# A helical minibinder against a bacterial SnoaL-like domain-containing protein

The surface covered by this minibinder lay mostly along the C-terminal helix of its target, a bacterial SnoaL-like domain-containing protein. That helix presented a largely nonpolar face, interspersed with lysine, glutamine and serine. A second helix and nearby loops completed the site.

Target sequence: MTAPTPARPAVVEAWHRVVEHRDLAALDALVADDAVFSSPAVFTPQEGKPKVLAYLGAALNVFDGTGFRYVEEWYGDRSAVLEFATELDGIHVNGIDLIHWNDRDQITSFKVMVRPVKGLQALIPLMAAQLSQS

Starting binder, 92 residues: SRIMRQFEEVFKRIDNLIAEYKKLTSPRGKELLSDLKNLRKFAKALLKTYKKVEKNGKGKNGDEAIELIEGFNELALNYLDFAQAALDELQQ

Predicted starting complex, target first:
Amino acid sequence: MTAPTPARPAVVEAWHRVVEHRDLAALDALVADDAVFSSPAVFTPQEGKPKVLAYLGAALNVFDGTGFRYVEEWYGDRSAVLEFATELDGIHVNGIDLIHWNDRDQITSFKVMVRPVKGLQALIPLMAAQLSQS
Amino acid sequence: SRIMRQFEEVFKRIDNLIAEYKKLTSPRGKELLSDLKNLRKFAKALLKTYKKVEKNGKGKNGDEAIELIEGFNELALNYLDFAQAALDELQQ
Repeated sequence: MTAPTPARPAVVEAWHRVVEHRDLAALDALVADDAVFSSPAVFTPQEGKPKVLAYLGAALNVFDGTGFRYVEEWYGDRSAVLEFATELDGIHVNGIDLIHWNDRDQITSFKVMVRPVKGLQALIPLMAAQLSQS
Repeated sequence: SRIMRQFEEVFKRIDNLIAEYKKLTSPRGKELLSDLKNLRKFAKALLKTYKKVEKNGKGKNGDEAIELIEGFNELALNYLDFAQAALDELQQ
């Protein structure tokens, strides 16, 4: 007998749908008003829903068409780590999205960590270009 | 501006290192040369973004773009320190 596979939390399922469909209205509904985004490139967290939506929206655009995929997931009580992989201009990008949510199933923290250094180097200009256009 | 001086330093150091790495034939030397060429390409793209922000104003998320630009230049300078140390070792 094997243990049941843990059910994916509703927030994680909703996040997967946002990523798959690039659904910005659903993203807006999923993010708490006081959420924080933590970039892999800068120390200072980006506070507030508008900044979180700007960063996540930019990331959805950058990763569109790059072979972006989630490769492993781990779940806490109100948190998850989603490991991803993609390629930008032929350079491997591997990282994690560390996500926390509140008891209303709204994301309160979204932290991204990226490896290797050359992957992060490739990602930053694309993110900056997206943010400068908004 | 401070950001433009950072770009000028980044490009100068990258170009100096590329010139030196081109003299090496080892696989490690060739790999680091390729990485430096990619870094230069990324820095050039980011400089274009910075110049747009300076010319046209920041807009809604221009401050966020500027923070990424500063983060990139700090990362690039640290990487260039690594690349210099690796060059010194390879030239022994």

The binder met the site with its second and third helices, which lay against the target from K118 to S132, while the start of helix 3 reached target Q46, K51 and Y55. All structures and effects on binding described here were computed predictions, not measurements. Each mutant was made from, and compared with, the best design up to that point, called the template.

## 1. K60F

K60F, in the loop before binder helix 3, was predicted to weaken binding. The lysine had only grazed target S134, whereas the phenylalanine rested against target P50. That new contact did not explain the loss, although a polar side chain may simply have suited this loop better.

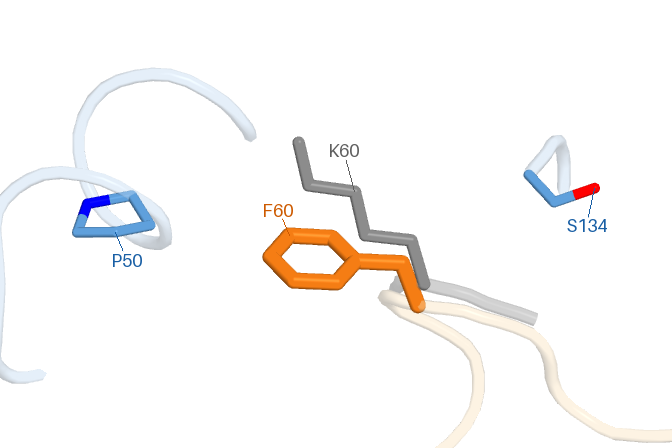
K60F near target P50 and S134, with the old side chain in gray, the new one in orange and target residues in blue. The close-ups each come from a single predicted structure, whose polar contacts are dashed; some don't hold up in repeat predictions, and the text doesn't count them.

## 2. L68R

A large predicted loss followed L68R in helix 3. The leucine had nestled among target Y55, M127, A128 and L131, bridging the two target helices. The mutant could not be placed reliably on the target, probably because this nonpolar patch offered nothing to compensate for burying a charge.

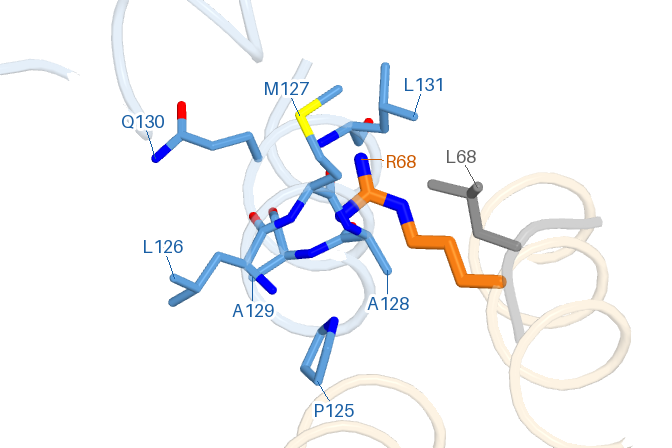
L68R laid onto the template's pose, beside target residues P125 to L131.

## 3. F42Y and K60Q

Combining F42Y in helix 2 with K60Q in the loop left the ranking essentially unchanged, and the template was retained. The tyrosine kept the phenylalanine's contacts with target Q121, A122 and P125, though not with I91. The glutamine, like the lysine, just brushed target S134. Keeping one position aromatic and the other polar appeared tolerable, at least in combination.

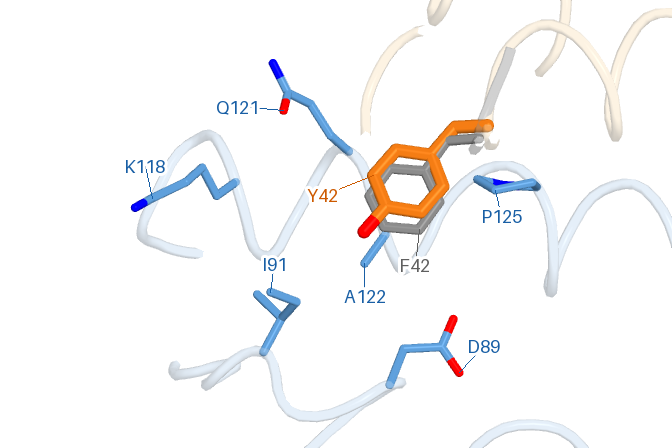
F42Y among target I91, Q121, A122 and P125.

## 4. K12A

K12A made no appreciable difference to predicted binding and was not kept. The position lay in helix 1, away from the interface, and neither side chain had a lasting contact with the target.

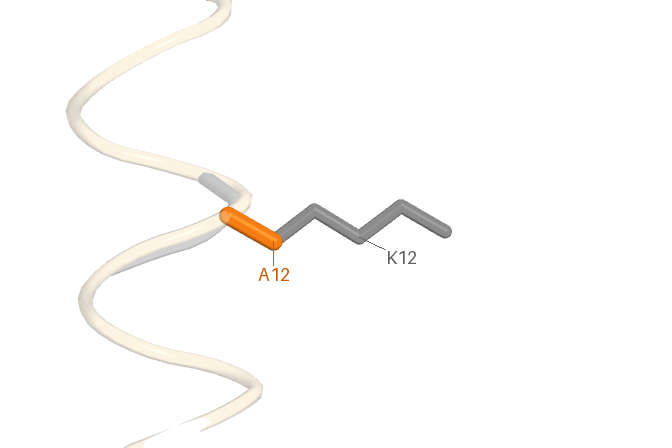
K12A, with no target residue near enough to be drawn.

## 5. L75F

With L75F in helix 3, the modelled interaction got weaker. The leucine had lain against target L120, but the ring met V117 and Q121 instead. Elsewhere, binder L39 lost target Q121, while binder L46 and A65 gained target I124 and A128, respectively. The bulkier residue seemed to shift the packing into a poorer overall fit.

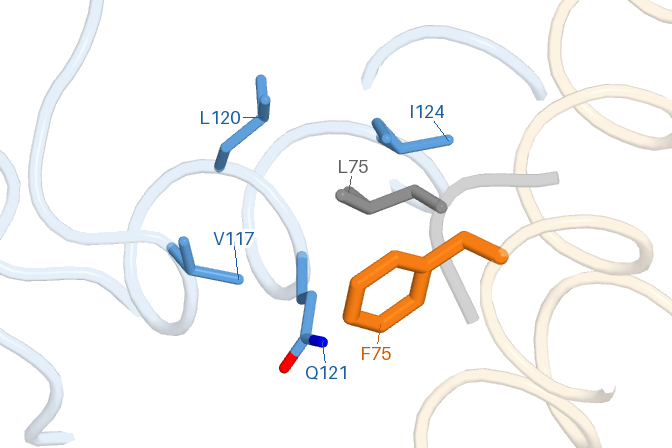
L75F beside target V117, L120, Q121 and I124.

## 6. F42M

The F42M mutant ranked far lower than the template. The phenylalanine had spanned target I91, on a strand, and Q121, A122 and P125, on the C-terminal helix. With methionine, no dependable binding arrangement emerged. Since methionine is also nonpolar, the site probably depended on the breadth and rigidity of a ring.

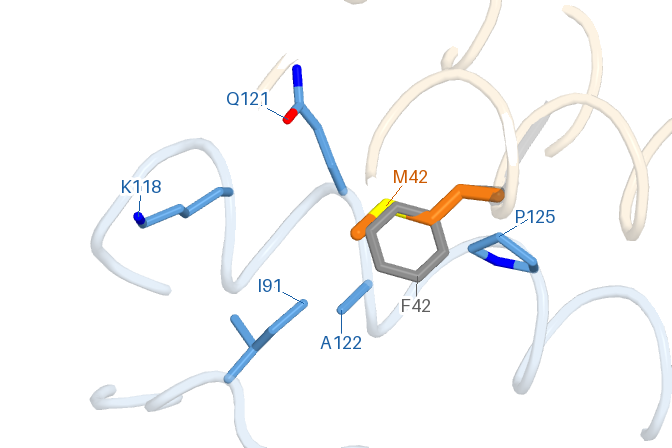
F42M with target I91, K118, Q121, A122 and P125.

## 7. K41N and L75V

Together, K41N in helix 2 and L75V in helix 3 were predicted to weaken binding greatly. The lysine's marginal contact with target D89 disappeared, as did the leucine's packing against target L120, and neither replacement found a steady partner. Valine's shorter reach was a plausible cause, but the effects of the two substitutions could not be separated.

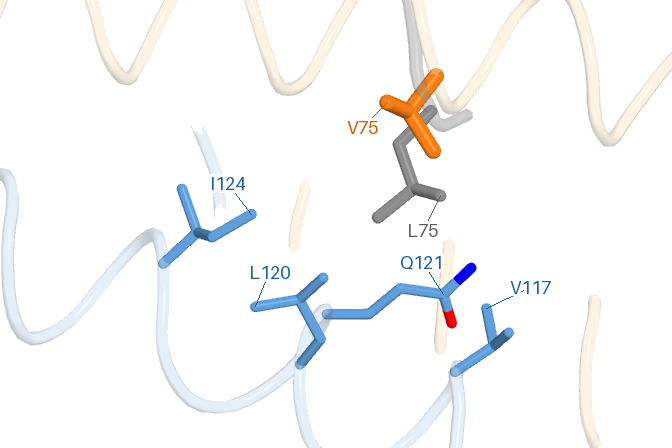
L75V opposite target V117, L120, Q121 and I124.

## 8. L39T

L39T, in helix 2, brought a predicted loss. The leucine had packed against target Q121, and the threonine formed a hydrogen bond to the same residue. Because polar groups must give up water to bond with each other, the new bond may not have repaid the lost nonpolar contact.

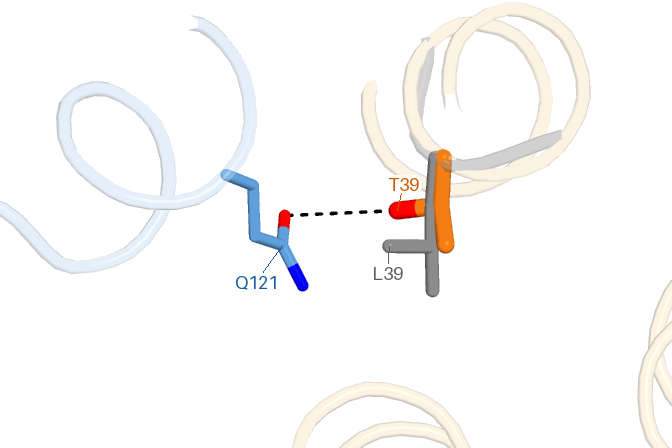
L39T next to target Q121.

## 9. A45L

Enlarging a helix 2 residue through A45L lowered the ranking. Alanine and leucine alike only skimmed target P125, so the added bulk bought no further packing. The contacts did not show why it carried a cost.

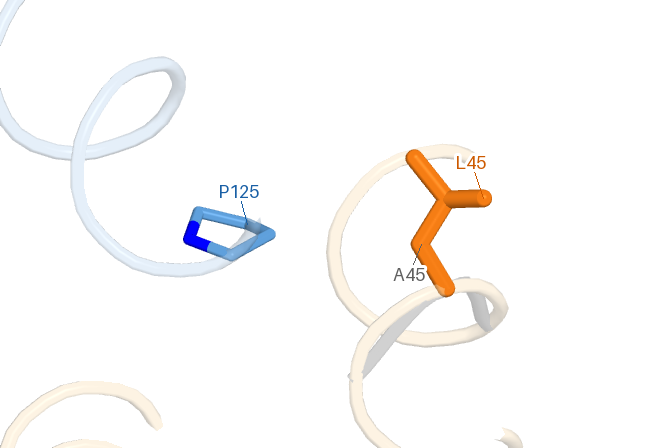
A45L near target P125.

## 10. F72Y

The modelled interaction weakened with F72Y in helix 3. Both rings lay against target Q121 and I124, which left the added hydroxyl as the likely burden, perhaps because it was shielded from water without gaining a partner. The same exchange had appeared tolerable at binder position 42, so its effect seemed to depend on the surroundings.

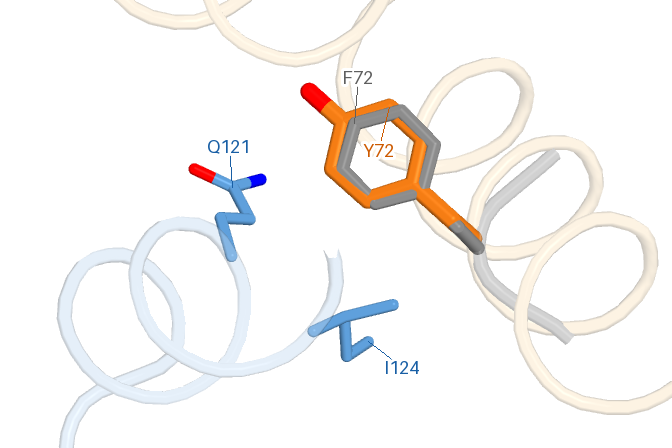
F72Y against target Q121 and I124.

## 11. A45V

A45V was predicted to weaken binding sharply. The valine packed against target P125, which the alanine had scarcely reached, so closer contact was no guarantee of a better fit. Valine branches next to the backbone and is less suited to a helix than alanine or leucine, which may explain why it fared worse than the larger leucine had.

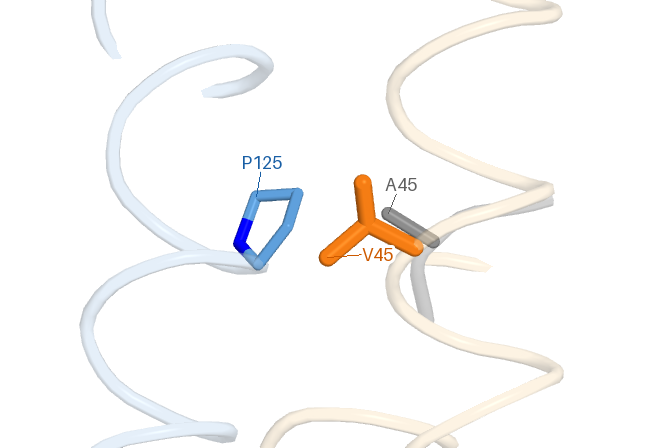
A45V beside target P125.

## 12. A65L

The mutant carrying A65L, early in helix 3, ranked lower. The alanine had touched target S132, and the leucine extended to A128 and L131 as well. Binder E64 gained a contact with target Q46, and binder E67 a hydrogen bond to target T44. Binder N61, however, lost its packing against target L131 and its hydrogen bond to S134, bonding to the L131 backbone instead. The leucine may have crowded the neighboring binder loop out of a better arrangement.

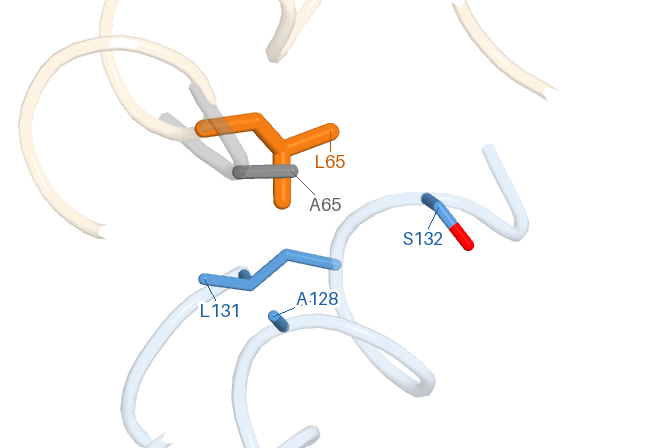
A65L with target A128, L131 and S132.

## 13. D35E and E64D

A predicted loss came from pairing D35E in helix 2 with E64D in helix 3. Both salt bridges survived, from binder position 35 to target K118 and from position 64 to target K51. The new aspartate also kept the contact with target Y55, hydrogen-bonded to it and packed against K51. These contacts did not account for the decline, and neither substitution could be singled out.

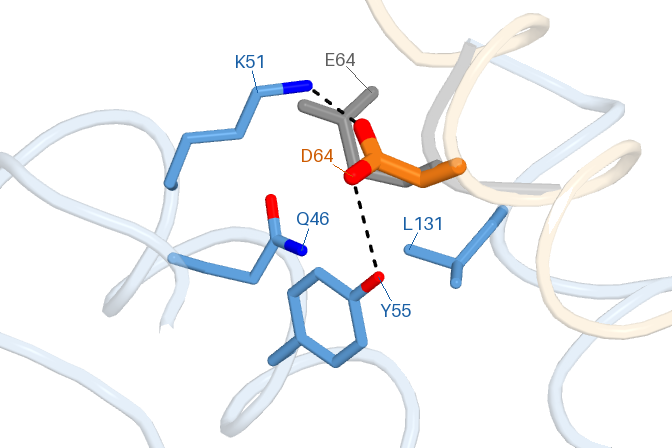
E64D among target Q46, K51, Y55 and L131.

## 14. L39T and L46F

The helix 2 double mutant L39T and L46F ranked far lower. The leucines had lain against target Q121 and P125, respectively, and after their replacement the binder's position became uncertain. L39T alone had cost less, which suggested that a ring at position 46 added to the damage, possibly by crowding the target helix.

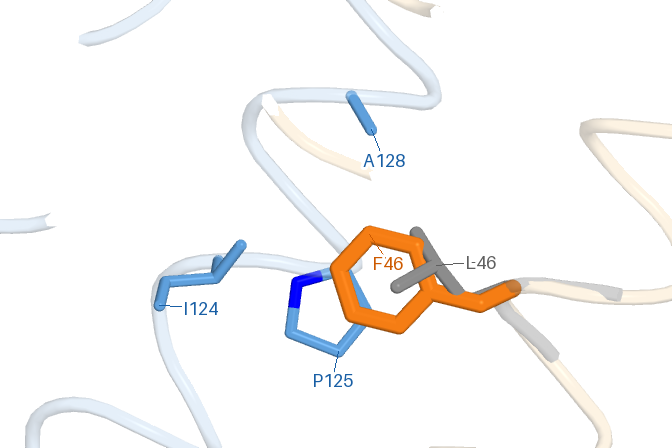
L46F facing target I124, P125 and A128.

## 15. F42D

F42D made the modelled interaction much weaker. No convincing complex was predicted once the ring that had covered target I91, Q121, A122 and P125 was gone. Short and charged, aspartate was a poor match for this mostly nonpolar surface. As with methionine, the result pointed to a need for an aromatic side chain.

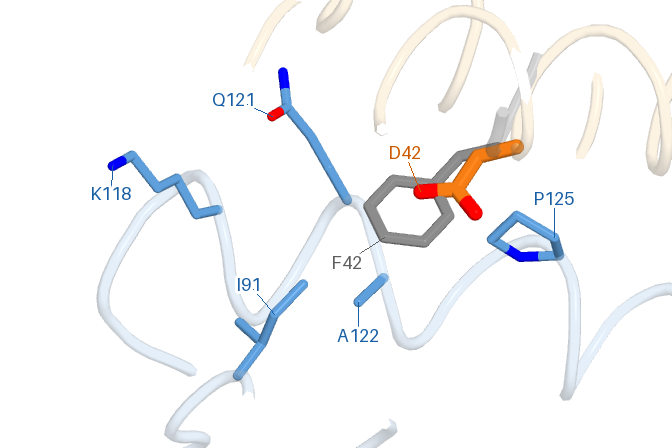
F42D with target I91, K118, Q121, A122 and P125.

## 16. L46A

L46A was predicted to strengthen binding greatly, and this mutant became the template. Like the leucine, the alanine packed against target P125. Binder F42 lost its contact with that proline, but helix 3 gained ground: binder A65 and I69 now met target A128, and binder L75 met target Q121.

The leucine had probably acted as a wedge, and trimming it allowed the neighboring binder helix to settle against the target. This reading also fitted the poor showing of the double mutant with phenylalanine at this position.

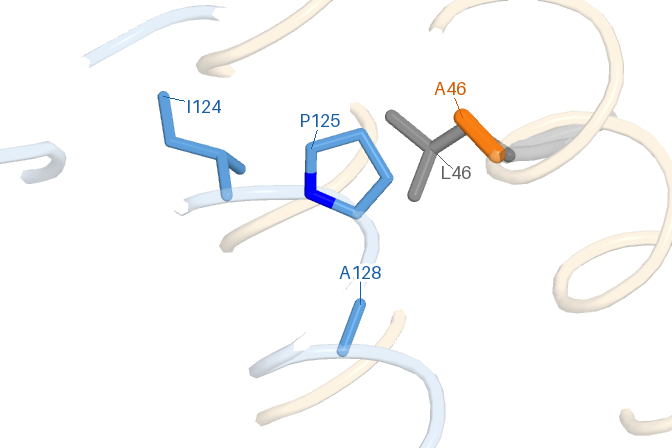
L46A facing target I124, P125 and A128.

## 17. V53I and E64L

Adding V53I in helix 2 and E64L in helix 3 to the L46A template raised the ranking, and both were carried forward. The isoleucine packed against target S132, which the valine had hardly reached. The leucine gave up the glutamate's salt bridge to target K51 but lay against target Q46, K51, Y55 and L131. Nearby, binder E67 lost a contact with target V42. Broader packing may have outweighed the lost ion pair, although neither substitution was tested alone.

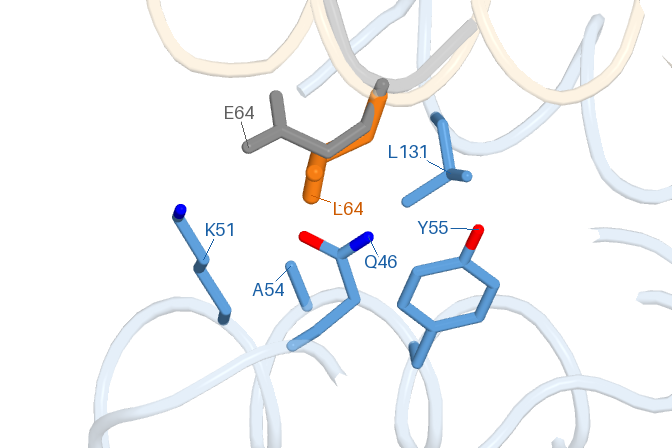
E64L among target Q46, K51, A54, Y55 and L131.

## 18. F82E

F82E, farther along helix 3, gave a predicted gain and was added to the template. Neither residue made a persistent contact with the target, so the interface offered no direct explanation. The glutamate may have acted through the binder's overall charge or the behavior of its helix.

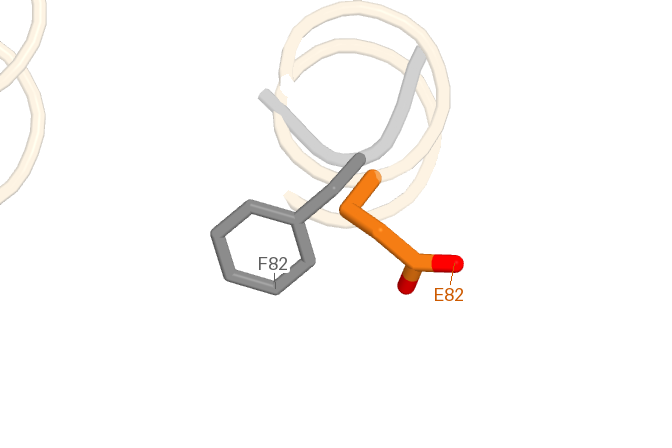
F82E, with no target residue close enough to appear.

## The final design

The best design carried L46A, V53I, E64L and F82E. It ranked far higher than the starting binder, and its interface was predicted with confidence.

Final sequence: SRIMRQFEEVFKRIDNLIAEYKKLTSPRGKELLSDLKNLRKFAKAALKTYKKIEKNGKGKNGDLAIELIEGFNELALNYLDEAQAALDELQQ

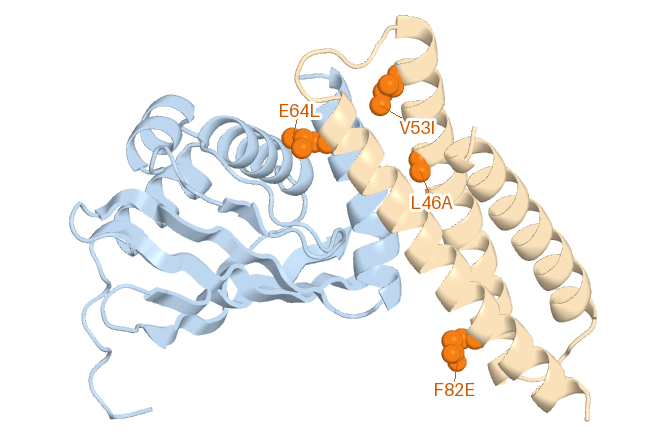
The final complex, with the target in pale blue, the binder in pale orange and the side chains that differ from the start as orange spheres.

## What the target asked of a binder

The predictions favored a nonpolar face along the target's C-terminal helix, anchored by an aromatic ring at binder position 42, against target Q121 and A122, and a leucine at 68, between target Y55 and the M127 to L131 stretch. Around these anchors they preferred leucine at binder positions 39 and 75 and phenylalanine at 72. Small residues mattered too: alanine ranked best of those tried at binder positions 45, 46 and 65, opposite target P125, A128 and S132.

At the margins, isoleucine at binder position 53 and leucine at 64 were favored as a pair, and glutamate was preferred to phenylalanine at 82, outside the interface. The final model retained a salt bridge from binder D35 to target K118 and hydrogen bonds from binder N61 and E67 to target S134 and Q46, though none was tested in isolation.

The predictions argued against a charge at either anchor, removal of the ring at binder position 42, hydroxyl groups at 39 or 72, and phenylalanine at 60 or 75. They also disfavored bulk at 45, 46 and 65, where the binder apparently needed to leave room for the target helix to come close.